The target, a YbaB/EbfC family nucleoid-associated protein from the PVC group of bacteria, had this sequence: MANMVEMMKQMKQLKKMQKELKRKVVTAASPDGAVTVEARGDMSIKSVEIAPEALTSMDAKRLSDMVTRTVNSAMDSAKKAAAGDMSKLAGSAGLGSMFGGQ

The starting design, an 89-residue minibinder, had this sequence: LEEFYREHKRIIKRNPGNEEKAIRELEIVVDRVMDEMIREVEKSSGDSEEAKEEKKIIREFGKALLKMGKIMTKIKFNDEAKKKKKKSN

The two are predicted to dock like this:
């Protein structure tokens, strides 16, 4: 069996996982909806939106704290989504132990 | 993929709390593996059209492997570092 065949199989798995991670978009919003964050399964931030009303109703420190909490919430959701997808694909490729793949 | 997972785990263990160093070590490992594979293709196929195609596939594999490794590193360090920084400081 040639190394090239194994490598192409592994690359196909990696590309599939990467595509699925990038396609995963999770949304988190602050309780009052002033801050909305979209995060991707690859642990990048797609967008941060701040309602214009928040700029006039909150000071910068309060808004910054709310953005921080909302980003952390979005990143936690993205991590869970990514771990779930990786566990399913890794179970096929023998990586399930990394993510507790039962 | 299992070999990549084992190397990634070693890199994380060697670099507690240092994501940037872990990423640099990951880049070195991926570059070394890519170079080794390219040399092997040149040995068996020379500069044929098949060899050019195989080298292209190896380069794409290396890019995919590095990109996935960076994501996995971010997931591992983001969880631990964020918790520790918040709690300890």
């Amino acid at each position: 069996m040639a190394n090239m065949v194994e490598m192409m199989k592994q690359m196909k798995q990696l590309k599939k996982m990467q595509k699925e991670l990038k396609r995963k978009v999770v949304t988190a919003a602050s309780p009052d909806g002033a801050v909305t964050v979209e995060a991707r399964g690859d642990m990048s931030i797609k967008s941060v939106e701040i309602a214009p009303e928040a700029l006039t109703s909150m000071d910068a420190k309060r808004l910054s704290d709310m953005v921080t909490r909302t980003v952390n919430s979005a990143m936690d959701s993205a991590k869970k989504a990514a771990a779930g997808d990786m566990s399913k694909l890794a179970g096929s490729a023998g990586l399930g132990s990394m993510f507790g793949g039962q | 993929l299992e070999e990549f997972y084992r190397e990634h785990k070693r890199i994380i263990k060697r670099n507690p709390g240092n994501e940037e160093k872990a990423i640099r070590e990951l880049e070195i490992v991926v570059d070394r593996v890519m170079d080794e594979m390219i040399r092997e293709v040149e040995k068996s196929s020379g500069d044929s059209e098949e060899a050019k195609e195989e080298k292209k596939i190896i380069r794409e594999f290396g890019k995919a492997l590095l990109k996935m490794g960076k994501i996995m590193t971010k997931i591992k360090f983001n969880d631990e570092a964020k918790k520790k920084k918040k709690k300890s400081n």

The site was largely helical and rich in methionine. It took in the target's N-terminal stretch from M4 to L21, a loop from G41 to M43, a helical stretch from N72 to M86, and the C-terminal residues around M98 and F99. All structures and binding effects described here were computed with a model, and none was measured.

The first trial made four mutations in the binder's third helix, M68V/M72K/I75V/N78F. The old residues had no contacts to assign, since the starting design could not be placed reliably on the target. The change seemed to help predicted binding, and the variant became the best design so far. V68 now lay against target L14, Q18 and F99, K72 against target F99, and V75 against target M43 and K79. The ring of F78 rested among target M43, M75, D76 and K79. Together they plausibly gave the helix a nonpolar face that fitted the site, though no single mutation could be credited.

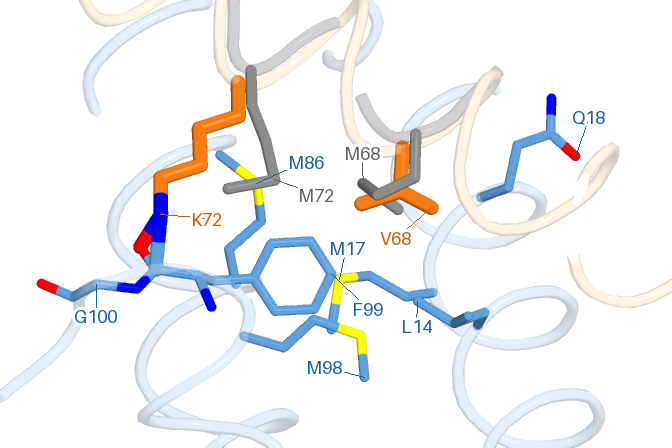
M68V and M72K are shown near target L14, Q18, M98 and F99, with old side chains in gray, new ones in orange and target residues in blue. In every panel, a dashed line is a polar contact in that particular model; the text goes by what most predictions agree on, which may be fewer bonds.

The second trial, E27K, reversed a charge in the binder's second helix, where E27 had no steady contact with the target. For this variant, the interface was predicted to bind no differently, and the mutation was not kept. K27 also stayed clear of the target. Elsewhere, binder E60 gained a salt bridge to target K15 and binder V68 reached target M17, without evident benefit.

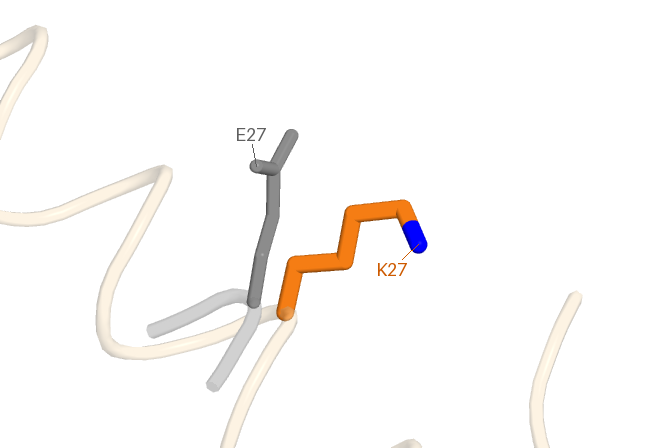
E27K is shown with no target residue close enough to be drawn.

The third trial was K82Q, in the third helix, where binder K82 formed a salt bridge with target D76. Following K82Q, the target was predicted to be bound better than by the best design so far, and the mutation was kept. Q82 only grazed target N72, so the new contacts did not explain the gain. One possibility was that a neutral amide sat more comfortably than a positive charge near target K79 and K80.

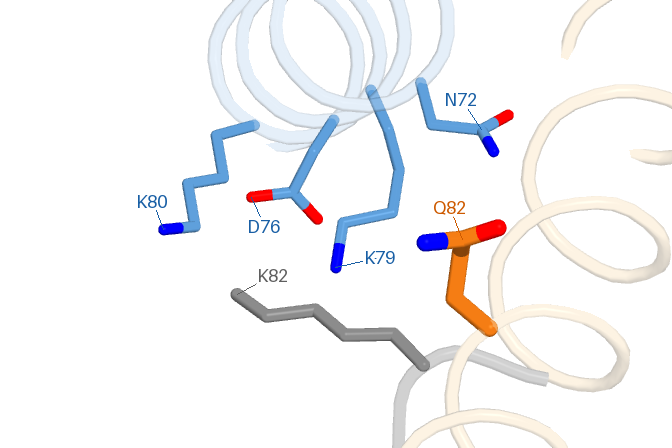
K82Q is shown with target N72, D76, K79 and K80.

The fourth trial was Y5F/K72R/K74E. Y5, in the binder's first helix, lay against target S97 and M98. Binder K72 touched target F99 and hydrogen-bonded to the backbone of target M98, while binder K74 rested on target M43. With these mutations, the predicted affinity fell, and they were dropped. The variant had no dependable placement on the target. A glutamate near target D42 or a bulkier charged group at position 72 might have been responsible, but the effects could not be separated.

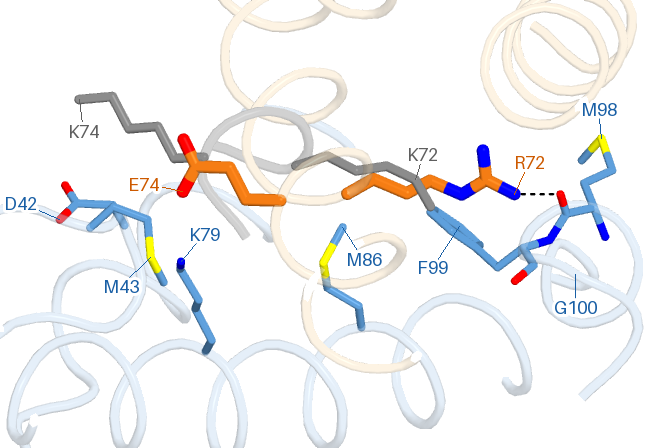
K72R and K74E are shown with target D42, M43, M98 and F99.

The fifth trial was F4I/F61K/D79Y. Binder F4 touched target M98, F61 in the third helix nestled among target M7, Q10, M11 and L14, and binder D79 formed a salt bridge with target K79. Predicted binding went down sharply, and the variant was discarded. The model could no longer settle on a complex. Putting a charge into the mostly nonpolar patch around F61 was a likely cause, although the other mutations also removed an aromatic ring and an ion pair.

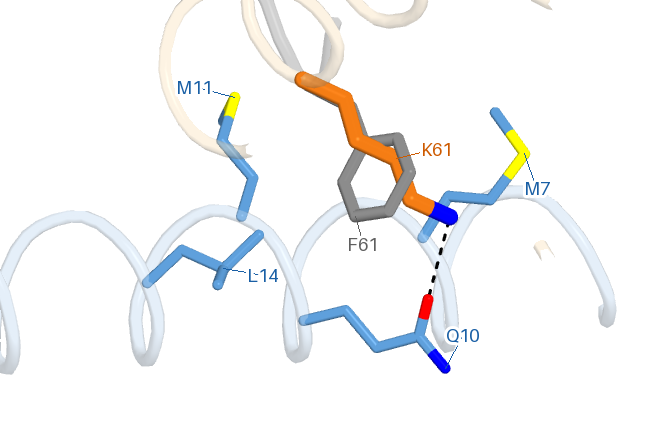
F61K is shown with target M7, Q10, M11 and L14.

The sixth trial, E60R/L65Q/D79G/Q82R, lay wholly in the third helix. Binder E60 touched target M11, L65 touched target L14, M98 and F99, D79 paired with target K79, and Q82 brushed target N72. Under this variant, the predicted interaction was essentially unaffected, so the best design so far stood. R60 still touched target M11 but came near the like charge of target K15. Q65 retained only target L14, G79 lost the salt bridge, and R82 lightly met target N72 and D76. These contacts did not explain why the losses cost so little, and opposing effects may have cancelled.

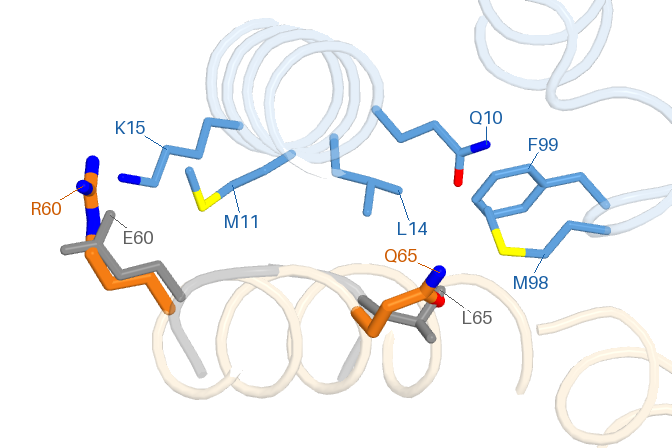
L65Q and E60R are shown with target M11, L14, K15, M98 and F99.

The seventh trial was I71L. Binder I71, in the third helix, sat against target L21 and D42, where the target's N-terminal helical stretch met the loop. The change seemed to hurt predicted binding badly and was rejected. No trustworthy arrangement of the two chains remained. Leucine is as large and about as nonpolar as isoleucine, but branches one carbon farther from the backbone, so this spot probably demanded a particular shape.

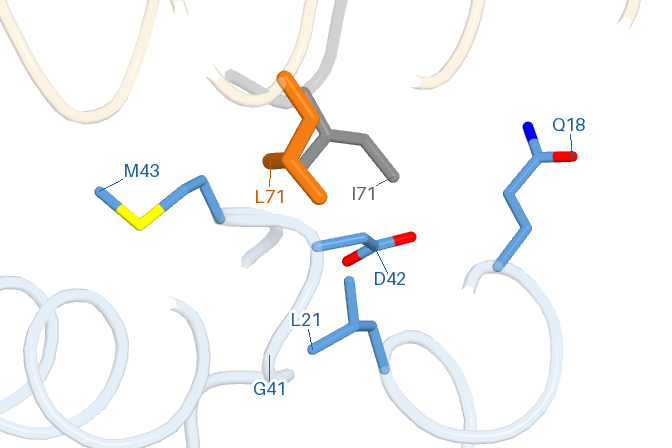
I71L is shown with target Q18, L21, G41, D42 and M43.

The eighth trial was F78I, which replaced the binder ring lying among target M43, M75, D76 and K79. For the F78I variant, the interface was predicted to bind worse, and phenylalanine was retained. I78 still touched target M43 and K79 but no longer reached M75 or D76. The shorter, branched side chain apparently could not cover the surface that the flat ring had spanned.

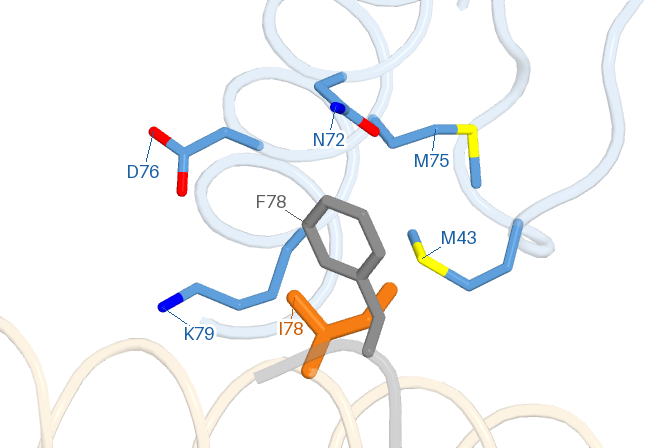
F78I is shown with target M43, M75, D76 and K79.

The ninth trial was Y5K, at the first-helix tyrosine that lay against target S97 and M98. Following Y5K, the target was predicted to be bound better, and the variant became the best design so far. K5 touched only target S97, and binder K72 lost its hydrogen bond to the backbone of target M98. These losses could not account for an improvement, though a flexible, polar side chain may have suited the target's glycine-rich tail better than a rigid ring.

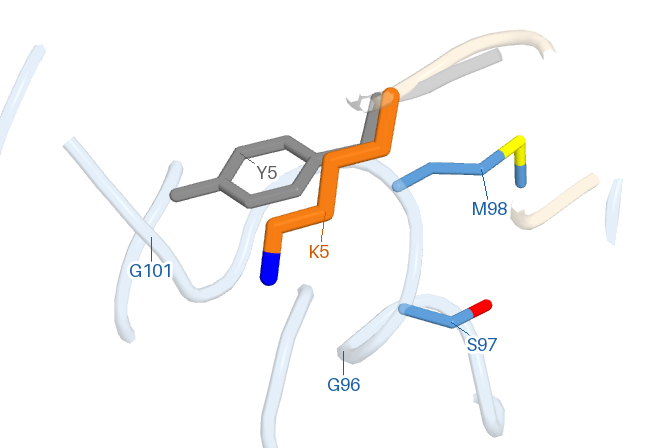
Y5K is shown with target G96, S97, M98 and G101.

The tenth trial, I71K, returned to the binder isoleucine beside target L21 and D42. With I71K, the predicted affinity fell steeply, and the mutation was dropped. The binder's position on the target became uncertain. Lysine might in principle have paired with target D42, but, as with leucine, losing the compact branched shape of isoleucine appeared to be the overriding problem.

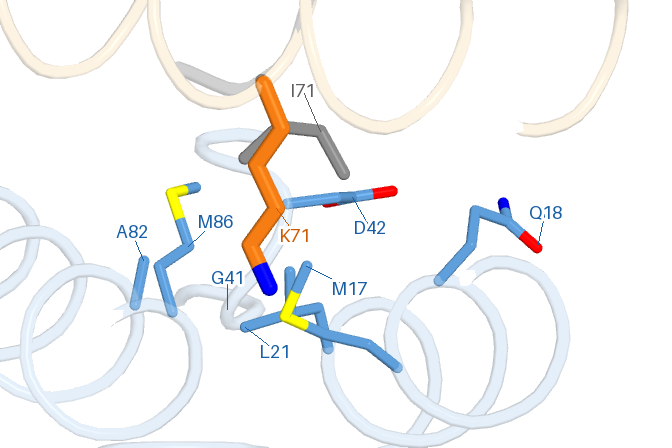
I71K is shown with target L21, G41, D42 and M86, the variant being laid onto the earlier design's pose.

The eleventh trial was I71T/F78M/D79S. It altered the binder's contact with target L21 and D42, its ring beside target M43 and M75, and its salt bridge to target K79. Predicted binding went far down, and none of the mutations was kept. The model found no convincing complex. Threonine branches like isoleucine but is smaller and polar, and methionine lacks the flat face of phenylalanine. Either could have contributed, as could the lost charge.

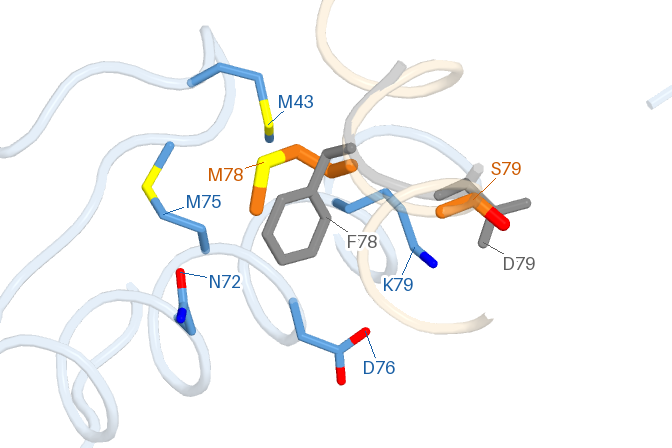
F78M and D79S are shown with target M43, M75, D76 and K79.

The twelfth trial was F4W/K5L/I58F/E60Q. In the binder's first helix, F4 touched target M98 and K5 touched target S97. In the third, I58 lay against target M4 and M7, and E60 against target M11. Under this variant, the predicted interaction was strongly disfavoured, and it was set aside. With no reliable structure of the complex, the cause stayed open, although the larger side chains at positions 4 and 58 may have crowded the interface.

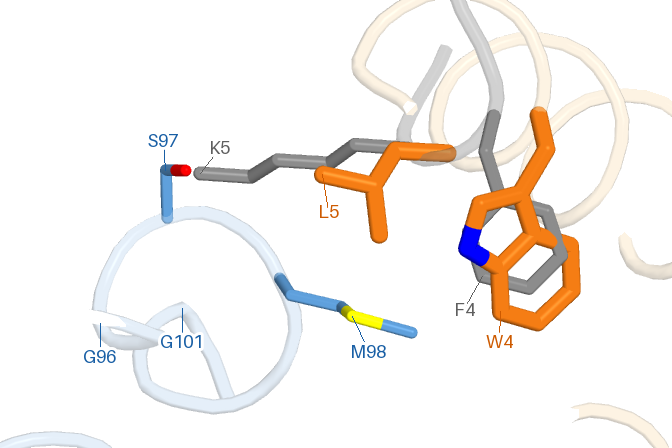
K5L and F4W are shown with target G96, S97, M98 and G101.

The thirteenth trial was K85A, toward the end of the third helix, where binder K85 made only glancing contact with target N72. The change seemed to help in the prediction and was carried forward. A85 had no steady contact of its own, but binder Q82 gained hydrogen bonds to target D76 and K79, while binder V75 lost touch with target K79. Alanine favors helix formation, and trimming the lysine may have let this end of the helix settle so that Q82 met its partners.

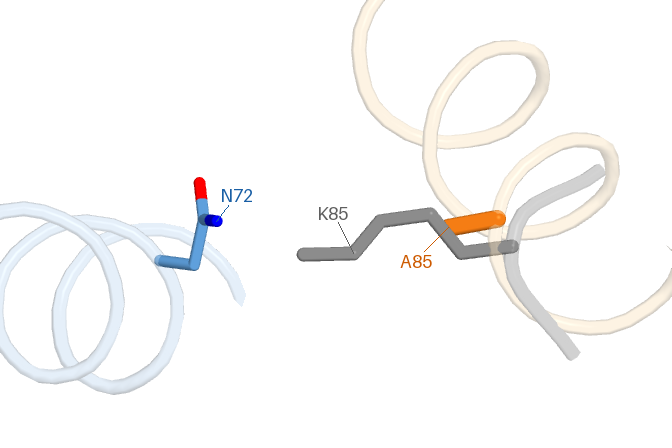
K85A is shown with target N72.

The fourteenth trial was S44E, at a second-helix serine with no steady contact with the target. For the S44E variant, the interface was predicted to bind about as before, and serine stayed. E44 just reached target M1, and binder Q82 rested against target D76. A fleeting touch at the end of the target chain presumably offered little.

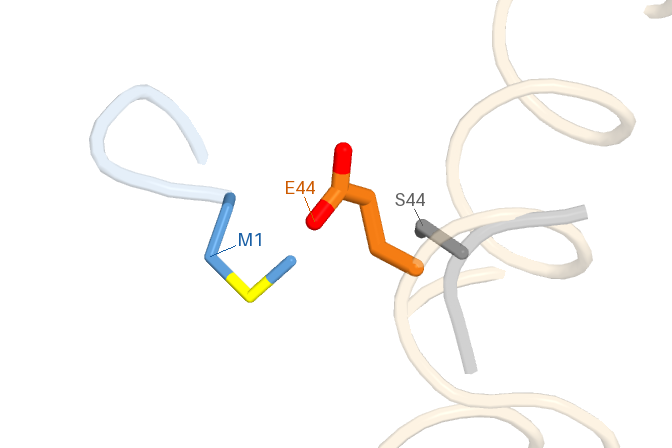
S44E is shown with target M1.

The fifteenth trial was K5L/F61N/K74V. Binder K5 by then hydrogen-bonded to the backbone of target G100, F61 lay among target M7, Q10, M11 and L14, and K74 rested on target M43. Following these mutations, the target was predicted to be bound far worse, and they were discarded. The binder could not be docked with any certainty. Leucine could not make the lysine's hydrogen bond, and a small polar asparagine would have covered the methionine patch poorly, but the blame could not be divided.

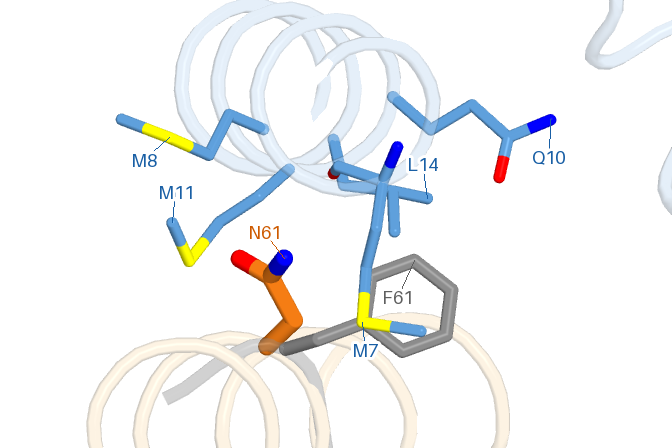
F61N is shown with target M7, M8, Q10, M11 and L14, the variant being laid onto the earlier design's pose.

The sixteenth trial was D79A, at the third-helix aspartate that formed a salt bridge with target K79. With D79A, the predicted affinity fell, and aspartate was retained. A79 made no steady contact, and renewed contact between binder V75 and target K79 did not compensate. The ion pair therefore seemed useful. It was not indispensable, since D79G had been tolerated in the sixth trial, where the accompanying mutations may have masked its loss.

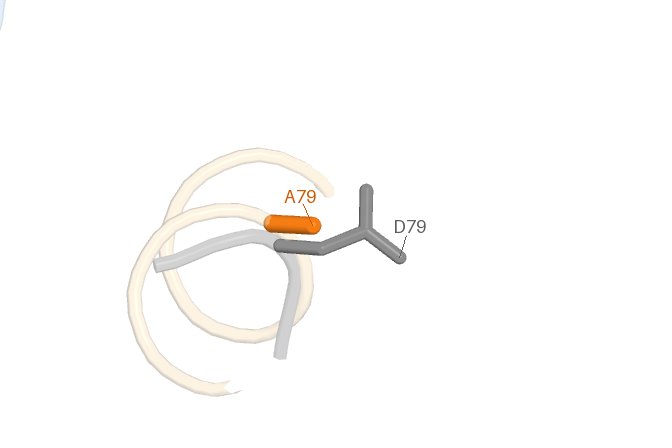
D79A is shown with the old binder laid onto the new pose and no target residue close enough to be drawn.

The seventeenth trial was K74F/K76R/F78I. Binder K74 rested on target M43, K76 hydrogen-bonded to target Q102, and F78 lay among target M43, M75, D76 and K79. Predicted binding went down markedly, and the variant was rejected. No well-defined complex emerged. F78I alone had been less damaging, which suggested that the changes at positions 74 and 76 added to the harm, although the design had also changed since that trial.

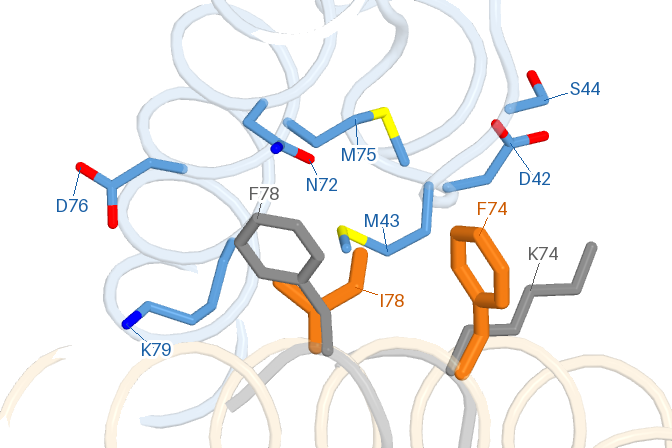
F78I and K74F are shown with target D42, M43, M75, D76 and K79, the variant being laid onto the earlier design's pose.

The eighteenth trial was F61M, at the binder ring among target M7, Q10, M11 and L14. Under the F61M variant, the predicted interaction was disfavoured, and phenylalanine stayed. M61 touched the same target residues, and binder E60 gained a salt bridge to target K15, so the contacts alone did not explain the decline. A broad, rigid ring probably filled the patch better than a flexible chain. Methionine did preserve a defined complex, unlike the variants carrying lysine or asparagine here.

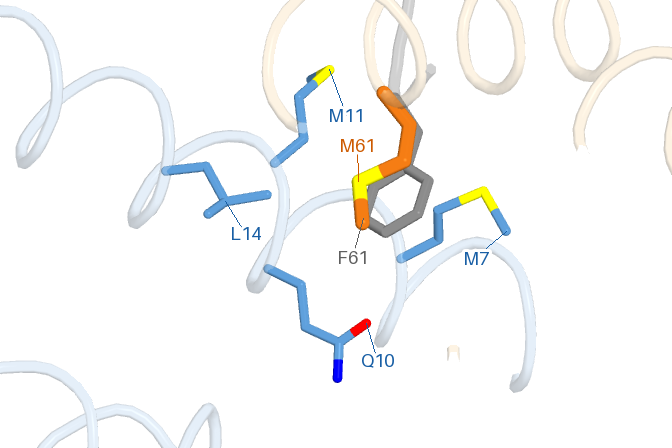
F61M is shown with target M7, Q10, M11 and L14.

The nineteenth trial was V33T/K67G/K84A. Binder K67, in the third helix, lay against target Q18, whereas V33 in the second helix and K84 in the third had no steady target contacts. The change seemed to help predicted binding, and all three mutations were kept. T33 and A84 stayed clear of the target, and G67 only skimmed target Q18. Binder E60 formed the salt bridge with target K15, while F61 drew away from target Q10. Removing lysines may have eased repulsion from this lysine-rich target, but no mutation was isolated, and the same salt bridge had appeared before without a gain.

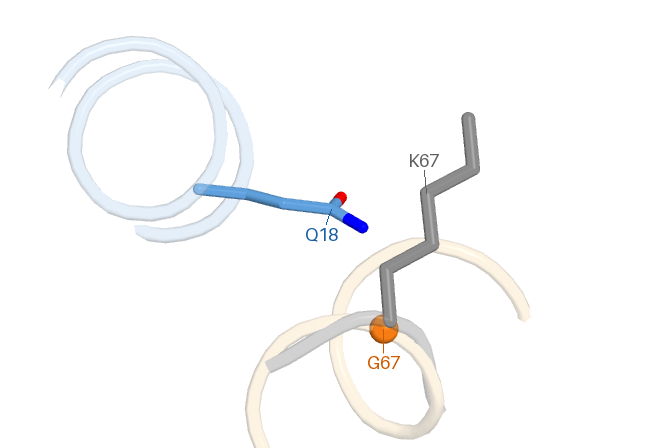
K67G is shown with target Q18.

This variant was the best design overall, with a confidently modelled interface and far better predicted binding than the start. It carried Y5K/V33T/K67G/M68V/M72K/I75V/N78F/K82Q/K84A/K85A and had this sequence: LEEFKREHKRIIKRNPGNEEKAIRELEIVVDRTMDEMIREVEKSSGDSEEAKEEKKIIREFGKALLGVGKIKTKVKFFDEAQKAAKKSN

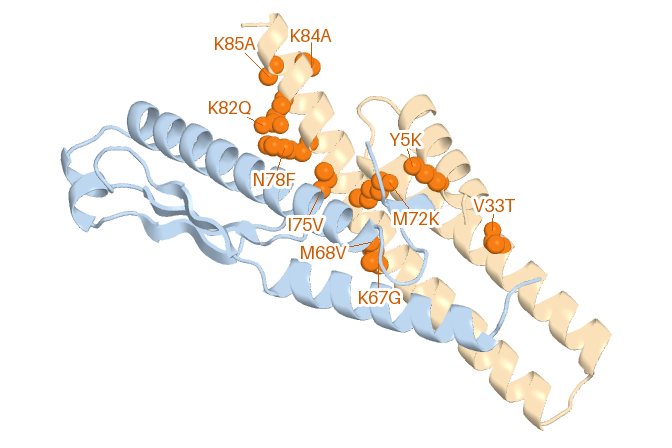
The whole final complex is shown with the target in pale blue, the binder in pale orange and the side chains that differ from the start as orange spheres.

The predictions favored a binder that laid one long, largely nonpolar helical face across the target's methionines and leucines. The best evidence was for phenylalanine at binder position 61 against target M7, M11 and L14, isoleucine at 71 against target L21, D42 and M86, and phenylalanine at 78 against target M43 and M75. Binder I57, I58, A64, L65, V68 and V75 completed that face, though none was tested alone.

Around this core, the predictions favored polar side chains: aspartate at binder position 79 to pair with target K79, glutamine at 82 to hydrogen-bond with target D76 and K79, and lysine at 5 beside the target's tail. In the final model, binder K5 and K72 hydrogen-bonded to the backbone of target G100 and M98, respectively, and binder E60 paired with target K15. Alanine was preferred to lysine at binder position 85, while charge changes at the outlying positions 27 and 44 made no appreciable difference. The changes to avoid were replacing either ring at 61 or 78, removing the charge at 79 on its own, and altering I71, even to leucine.